Designing a nanobody against a LAGLIDADG endonuclease

How can a binder cover oily side chains without stranding the charges beside them? This site on a LAGLIDADG endonuclease from Glomeraceae mixes both across helices and loops.

Target sequence: MKSPNPQLALSPIQREILVGGLLGDLAIYRAKATHNARLYVQQGAVHKEYLNHLYSVFQNLCSSEPKWSFSLNKRNNRTYETLRFNSRSLPCFNYYREVFYPDFFRST

Starting nanobody: QVQLVESGGGLVQAGGSLRLSCTASGRTSSILSMAWFRQAPGKEREFLATVSWSSGLTYYMDSVKGRFTISRDKGKNTVYLQMDSLKPEDTAVYYCTADPYEGGRFKYWGQGTQVTVSS

Structures and changes in binding alike come from computation on predicted interfaces, not from measurement. Numbering is sequential along each chain. All mutations are in the binder, and each mutant is compared with the parent sequence, the best design so far.

What does Asp99→Pro/Arg105→Ile in CDR3 do? Predicted affinity decreases. In the parent, Asp99 grazes target Phe100, while Arg105 hydrogen-bonds to the backbone of target Leu22 and lies against target Leu22 and Tyr101. Isoleucine's side chain cannot make that bond, a possible cause, but the mutant has no reliable pose to inspect.

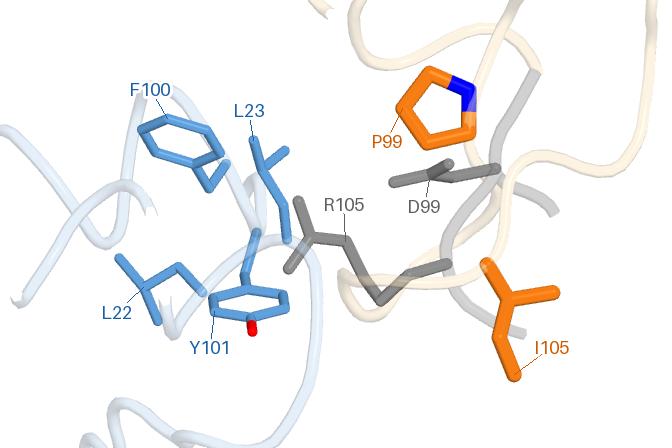
Arg105→Ile/Asp99→Pro, with old side chains gray, new ones orange, and target Leu22, Leu23, Phe100 and Tyr101 blue. In every panel, a dashed line is a polar contact in that particular model; the description keeps to bonds found in a majority of the models.

How does Asp99→Phe/Arg105→Val compare? It too is predicted to bind more weakly, and its placement is uncertain. Both mutants remove the arginine, which suggests that its contacts matter, although both also alter position 99.

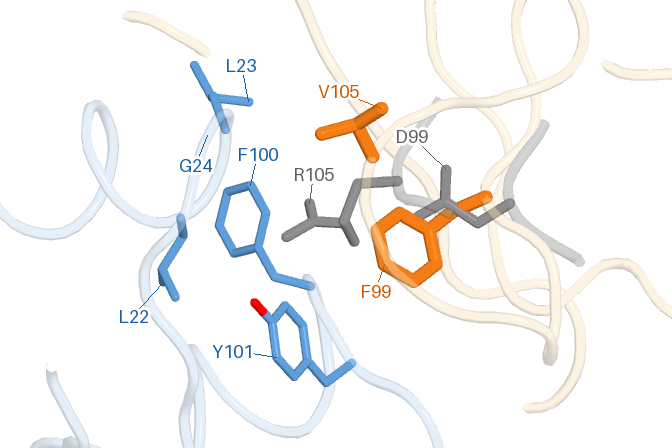
Arg105→Val/Asp99→Phe overlaid on the parent's pose, near target Leu22, Phe100 and Tyr101.

What follows from Leu32→Gly/Thr50→Ile? Predicted affinity increases, and this becomes the parent sequence. In CDR1, glycine gives up leucine's contact with target Phe104. In CDR2, Ile50 keeps threonine's contact with target Phe100 and adds target Val99. A fully nonpolar side chain plausibly suits this oily pair, though the pose shifts and neither mutation is tested alone.

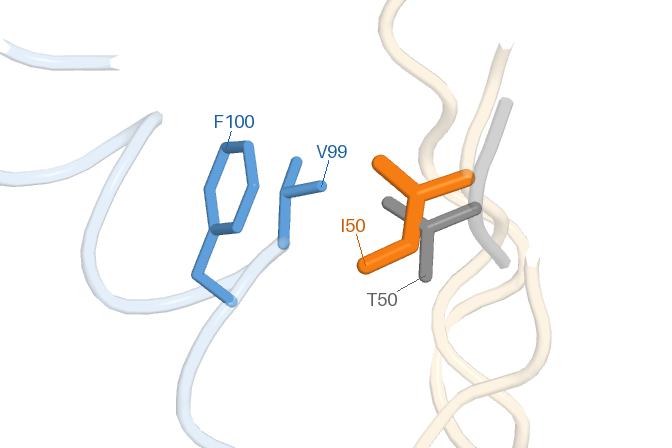
Thr50→Ile beside target Val99 and Phe100.

What about Ser33→Lys/Ser52→Glu/Leu57→His/Thr58→Phe, across CDR1 and CDR2? The mutant is a poorer predicted binder. Lys33 and Glu52 replace marginal contacts with hydrogen bonds to the target backbone at Phe100 and Asp103, and His57 bonds to target Glu98. However, the pose moves and binder Tyr59 leaves target Tyr95. The new bonds may not repay the cost of stripping water from charged groups.

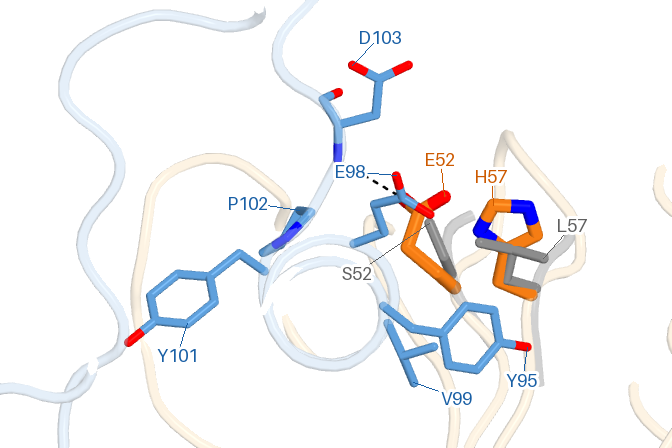
Ser52→Glu/Leu57→His with target Tyr95, Glu98, Val99 and Asp103.

How does Ile50→Glu/Ser55→Trp in CDR2 fare? Predicted affinity is far lower, and no dependable pose emerges. Glutamate would put a charge where Ile50 meets target Val99 and Phe100, a likely penalty. Tryptophan may also be too bulky where serine only brushes target Glu98.

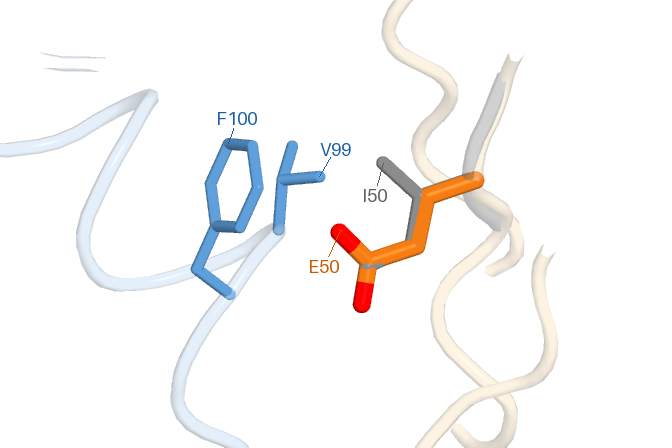
Ile50→Glu overlaid on the parent's pose, beside target Val99 and Phe100.

What is the effect of Ser33→Asn/Ser52→Leu/Ser55→Ile/Tyr101→His? It is expected to reduce affinity greatly. The parent's three serines skim the target around Glu98, Val99 and Pro102, and its Tyr101 rests on target Pro102. Larger residues might crowd this stretch, but without a trustworthy structure the cause stays open.

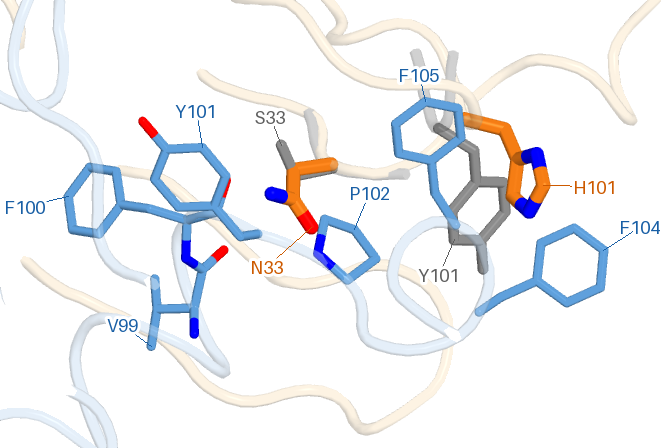
Tyr101→His/Ser33→Asn overlaid on the parent's pose, near target Val99, Pro102 and Phe104.

What happens with Asp99→Ile/Tyr101→Phe in CDR3? The mutant is predicted to bind more tightly, and both mutations are kept. Ile99 reaches target Pro102, whereas aspartate has no steady partner, and Phe101 extends the ring's contact from target Pro102 to Asp103 and Phe104. Less polar side chains may suit this loop. Binder Ser33 also gains a hydrogen bond to the backbone of target Val99, and binder Ser52 and Ser54 bond to target Glu98.

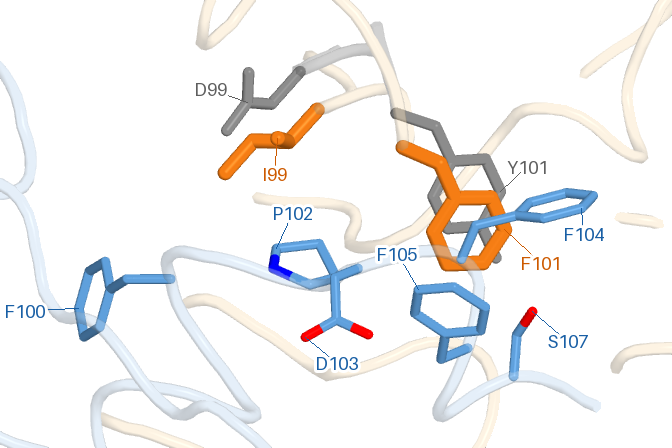
Tyr101→Phe/Asp99→Ile with target Pro102, Asp103 and Phe104.

Where does Tyr59→Arg/Phe101→Leu lead? Predicted affinity decreases sharply, and the binder cannot be placed with confidence. In the parent, Tyr59 of CDR2 nestles among target Val19, Tyr95, Tyr96 and Phe100, where a charge is probably unwelcome. Leucine also removes the ring covering target Pro102 through Phe104.

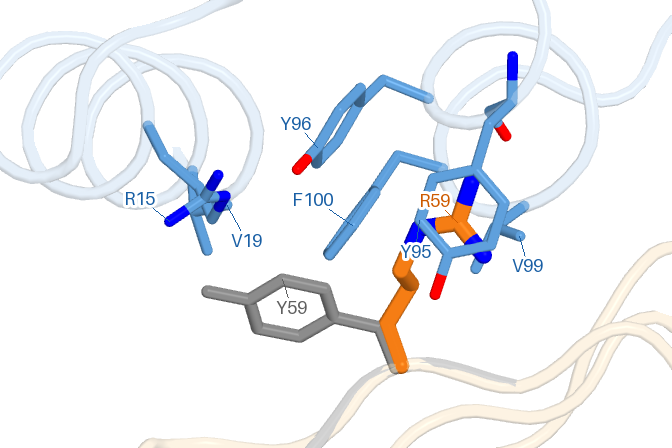
Tyr59→Arg overlaid on the parent's pose, among target Arg15, Val19, Tyr95, Tyr96 and Phe100.

What does Ser33→Pro/Pro100→Val do? Predicted affinity is essentially unchanged, so the parent sequence stays. Pro33 trades serine's hydrogen bond for packing against target Phe100, Tyr101 and Pro102, while Val100 in CDR3 hardly reaches the target. Binder Ser52 and Ser54 lose their bonds to target Glu98, so gains and losses may cancel.

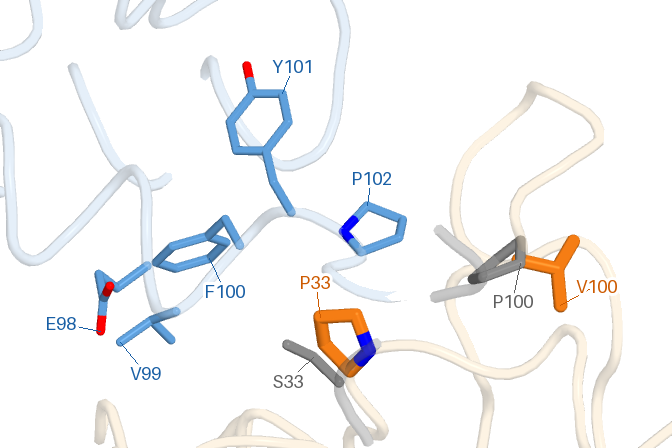
Ser33→Pro/Pro100→Val with target Glu98 through Pro102.

And Ser33→Pro/Ser55→Lys? This pair is expected to enhance affinity and is carried forward. Pro33 packs as in the previous mutant, and the same serine bonds disappear, but Lys55 turns a hydrogen bond with target Glu98 into a salt bridge. That charge pairing may explain the difference, although this mutant also retains binder Pro100.

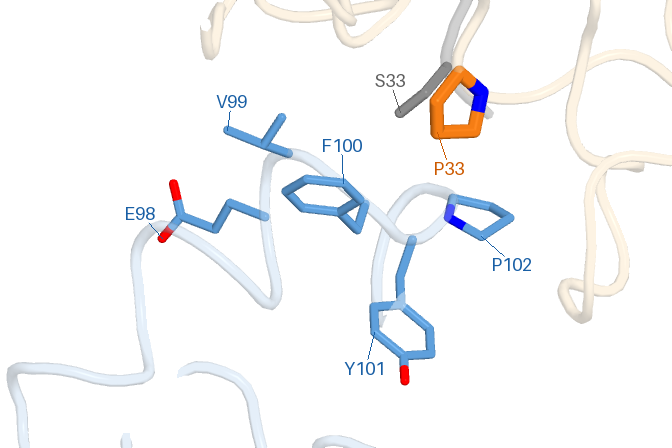
Ser33→Pro beside target Phe100, Tyr101 and Pro102.

How does Ile50→Tyr/Tyr59→Phe turn out? It is a much poorer predicted binder, with no convincing pose. Tyrosine may overfill isoleucine's place against target Val99 and Phe100. Phe59 meanwhile lacks the hydroxyl of a residue that touches target Arg15, Val19, Tyr96 and Phe100. Either could be responsible.

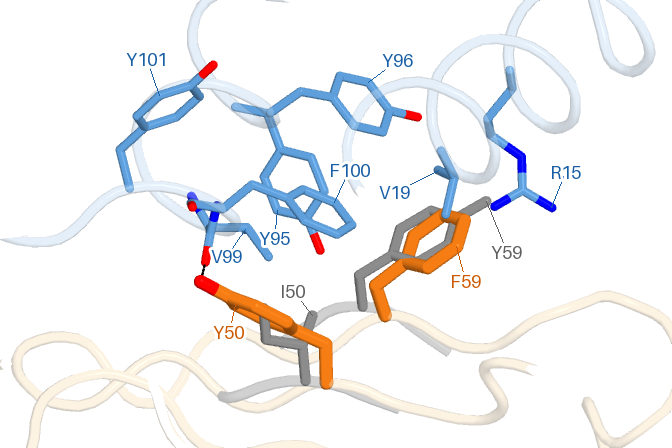
Tyr59→Phe/Ile50→Tyr with target Arg15, Val19, Tyr96, Val99 and Phe100.

What comes of Gly32→Lys/Tyr59→Gln/Pro100→Val/Phe101→Ser? Predicted affinity is higher, and all four enter the parent sequence. Where glycine has no lasting contact, Lys32 lies along target Pro102 through Phe104 and forms a salt bridge with target Asp103. Gln59 hydrogen-bonds to target Arg15 while still packing against the aromatic cluster, so a neutral polar group seems to fit there. Ser101 meets target Phe104 instead of Pro102 and Arg106, and Val100 remains peripheral. The pose shifts too, bringing binder Ile50 onto target Leu23, so no single mutation earns the credit.

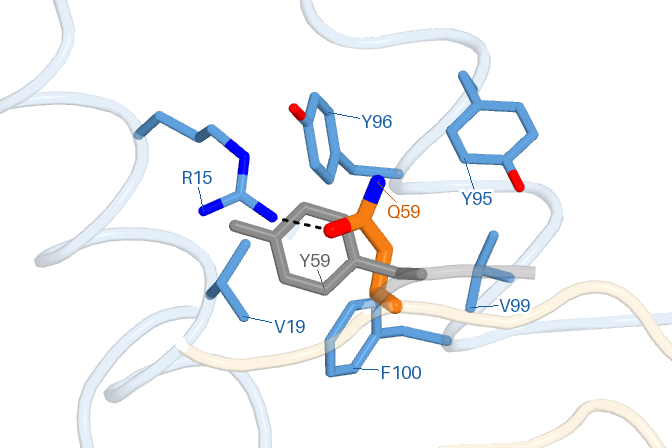
Tyr59→Gln among target Arg15, Tyr95, Tyr96, Val99 and Phe100.

What about Thr58→Tyr/Ile99→Phe/Val100→Ile/Gly104→Ala? The mutant is predicted to bind far more weakly. The mutated residues explain little: position 58 keeps its backbone hydrogen bond to target Tyr95, position 99 stays on target Leu23, and the others scarcely engage. Elsewhere, binder Phe47 loses target Gly20 and binder Gln59 loses target Tyr95 and Val99, so added bulk may disturb the fit.

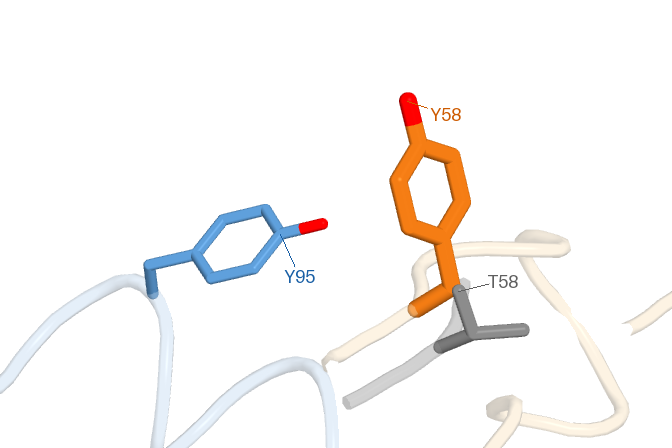
Thr58→Tyr beside target Tyr95.

How does Ile50→Val/Thr58→Ala compare? Predicted affinity is much lower. Valine, one carbon smaller, keeps target Phe100 but no longer reaches target Leu23, while Ala58 preserves the backbone bond to target Tyr95. CDR1 also loses some packing. Isoleucine's reach may matter, though a role for threonine's side chain is not excluded.

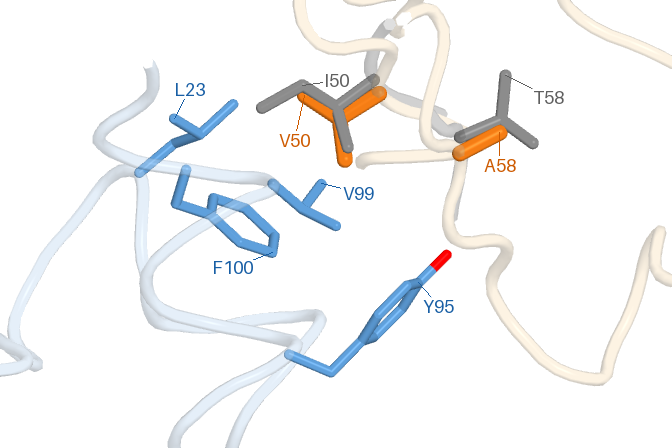
Ile50→Val/Thr58→Ala with target Leu23, Tyr95, Val99 and Phe100.

What results from Lys55→Ser/Ser101→Leu? Predicted affinity decreases steeply. Ser55 forfeits the salt bridge with target Glu98. Leu101 touches target Phe104 as serine does, but binder Lys32 and Pro33 lose packing along that loop. Both losses plausibly contribute.

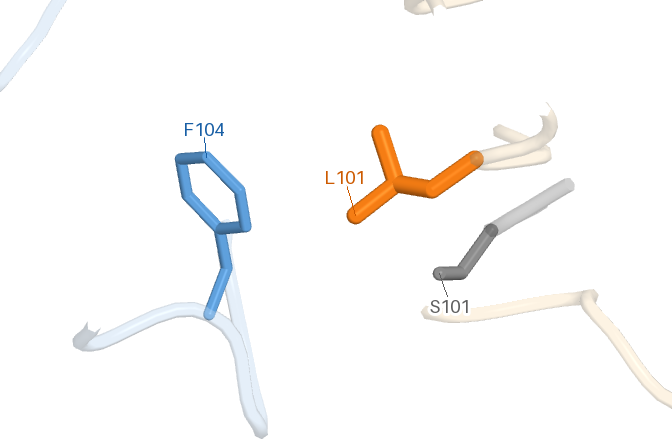
Ser101→Leu beside target Phe104.

What does Ile50→Phe/Ser52→Leu do? It is expected to reduce affinity greatly, and its pose is unresolved. In the parent, Ile50 fits against target Leu23 and Phe100, and Ser52 against target Pro102. Enlarging both may keep the surfaces from closing.

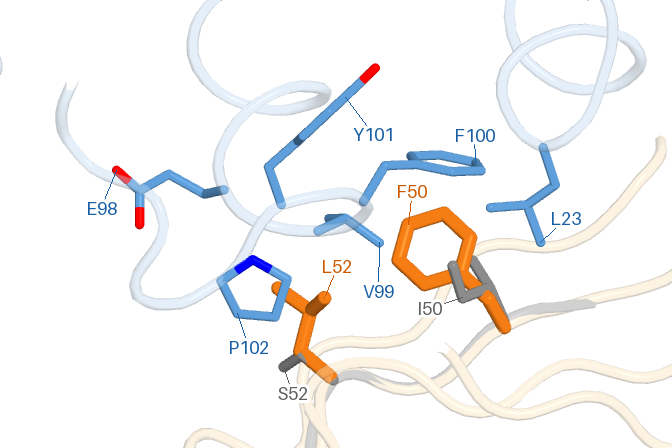
Ile50→Phe/Ser52→Leu overlaid on the parent's pose, near target Leu23, Phe100 and Pro102.

The best design overall is the Gly32→Lys/Tyr59→Gln/Pro100→Val/Phe101→Ser mutant, which inherits Pro33, Ile50, Lys55 and Ile99. It is predicted to bind far more tightly than the starting nanobody, with a confidently modelled interface.

Final sequence: QVQLVESGGGLVQAGGSLRLSCTASGRTSSIKPMAWFRQAPGKEREFLAIVSWSKGLTQYMDSVKGRFTISRDKGKNTVYLQMDSLKPEDTAVYYCTAIVSEGGRFKYWGQGTQVTVSS

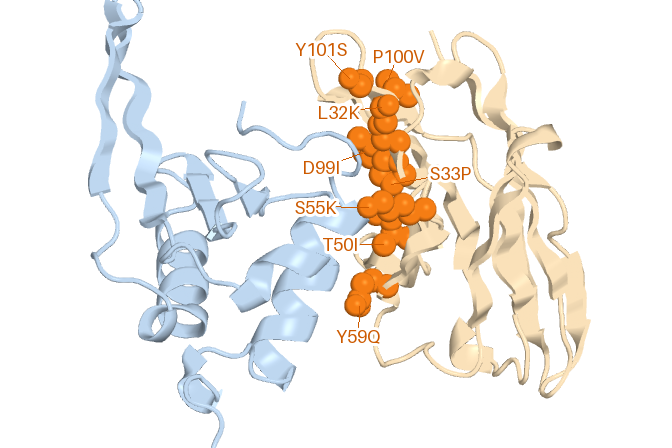
The final complex, with the target pale blue, the binder pale orange and side chains that differ from the start as orange spheres.

The predictions favor a nonpolar center, with binder Phe37, Phe47, Ile50, Met61 and Ile99 together covering target Val19, Gly20, Leu23 and Phe100, and binder Pro33 against target Pro102. Around it, they favor complementary polar groups: Lys32 for target Asp103, Lys55 for target Glu98, Gln59 for target Arg15, and Arg105 for the target backbone. Binder position 58 holds target Tyr95 through its own backbone.

Because mutations always come in groups, the cautions are inferences. The predictions disfavor replacing binder Ile50 with a charged, aromatic or shorter side chain, enlarging Ser52 or Thr58, placing arginine at 59 or phenylalanine at 99, and giving up Lys55 or Arg105.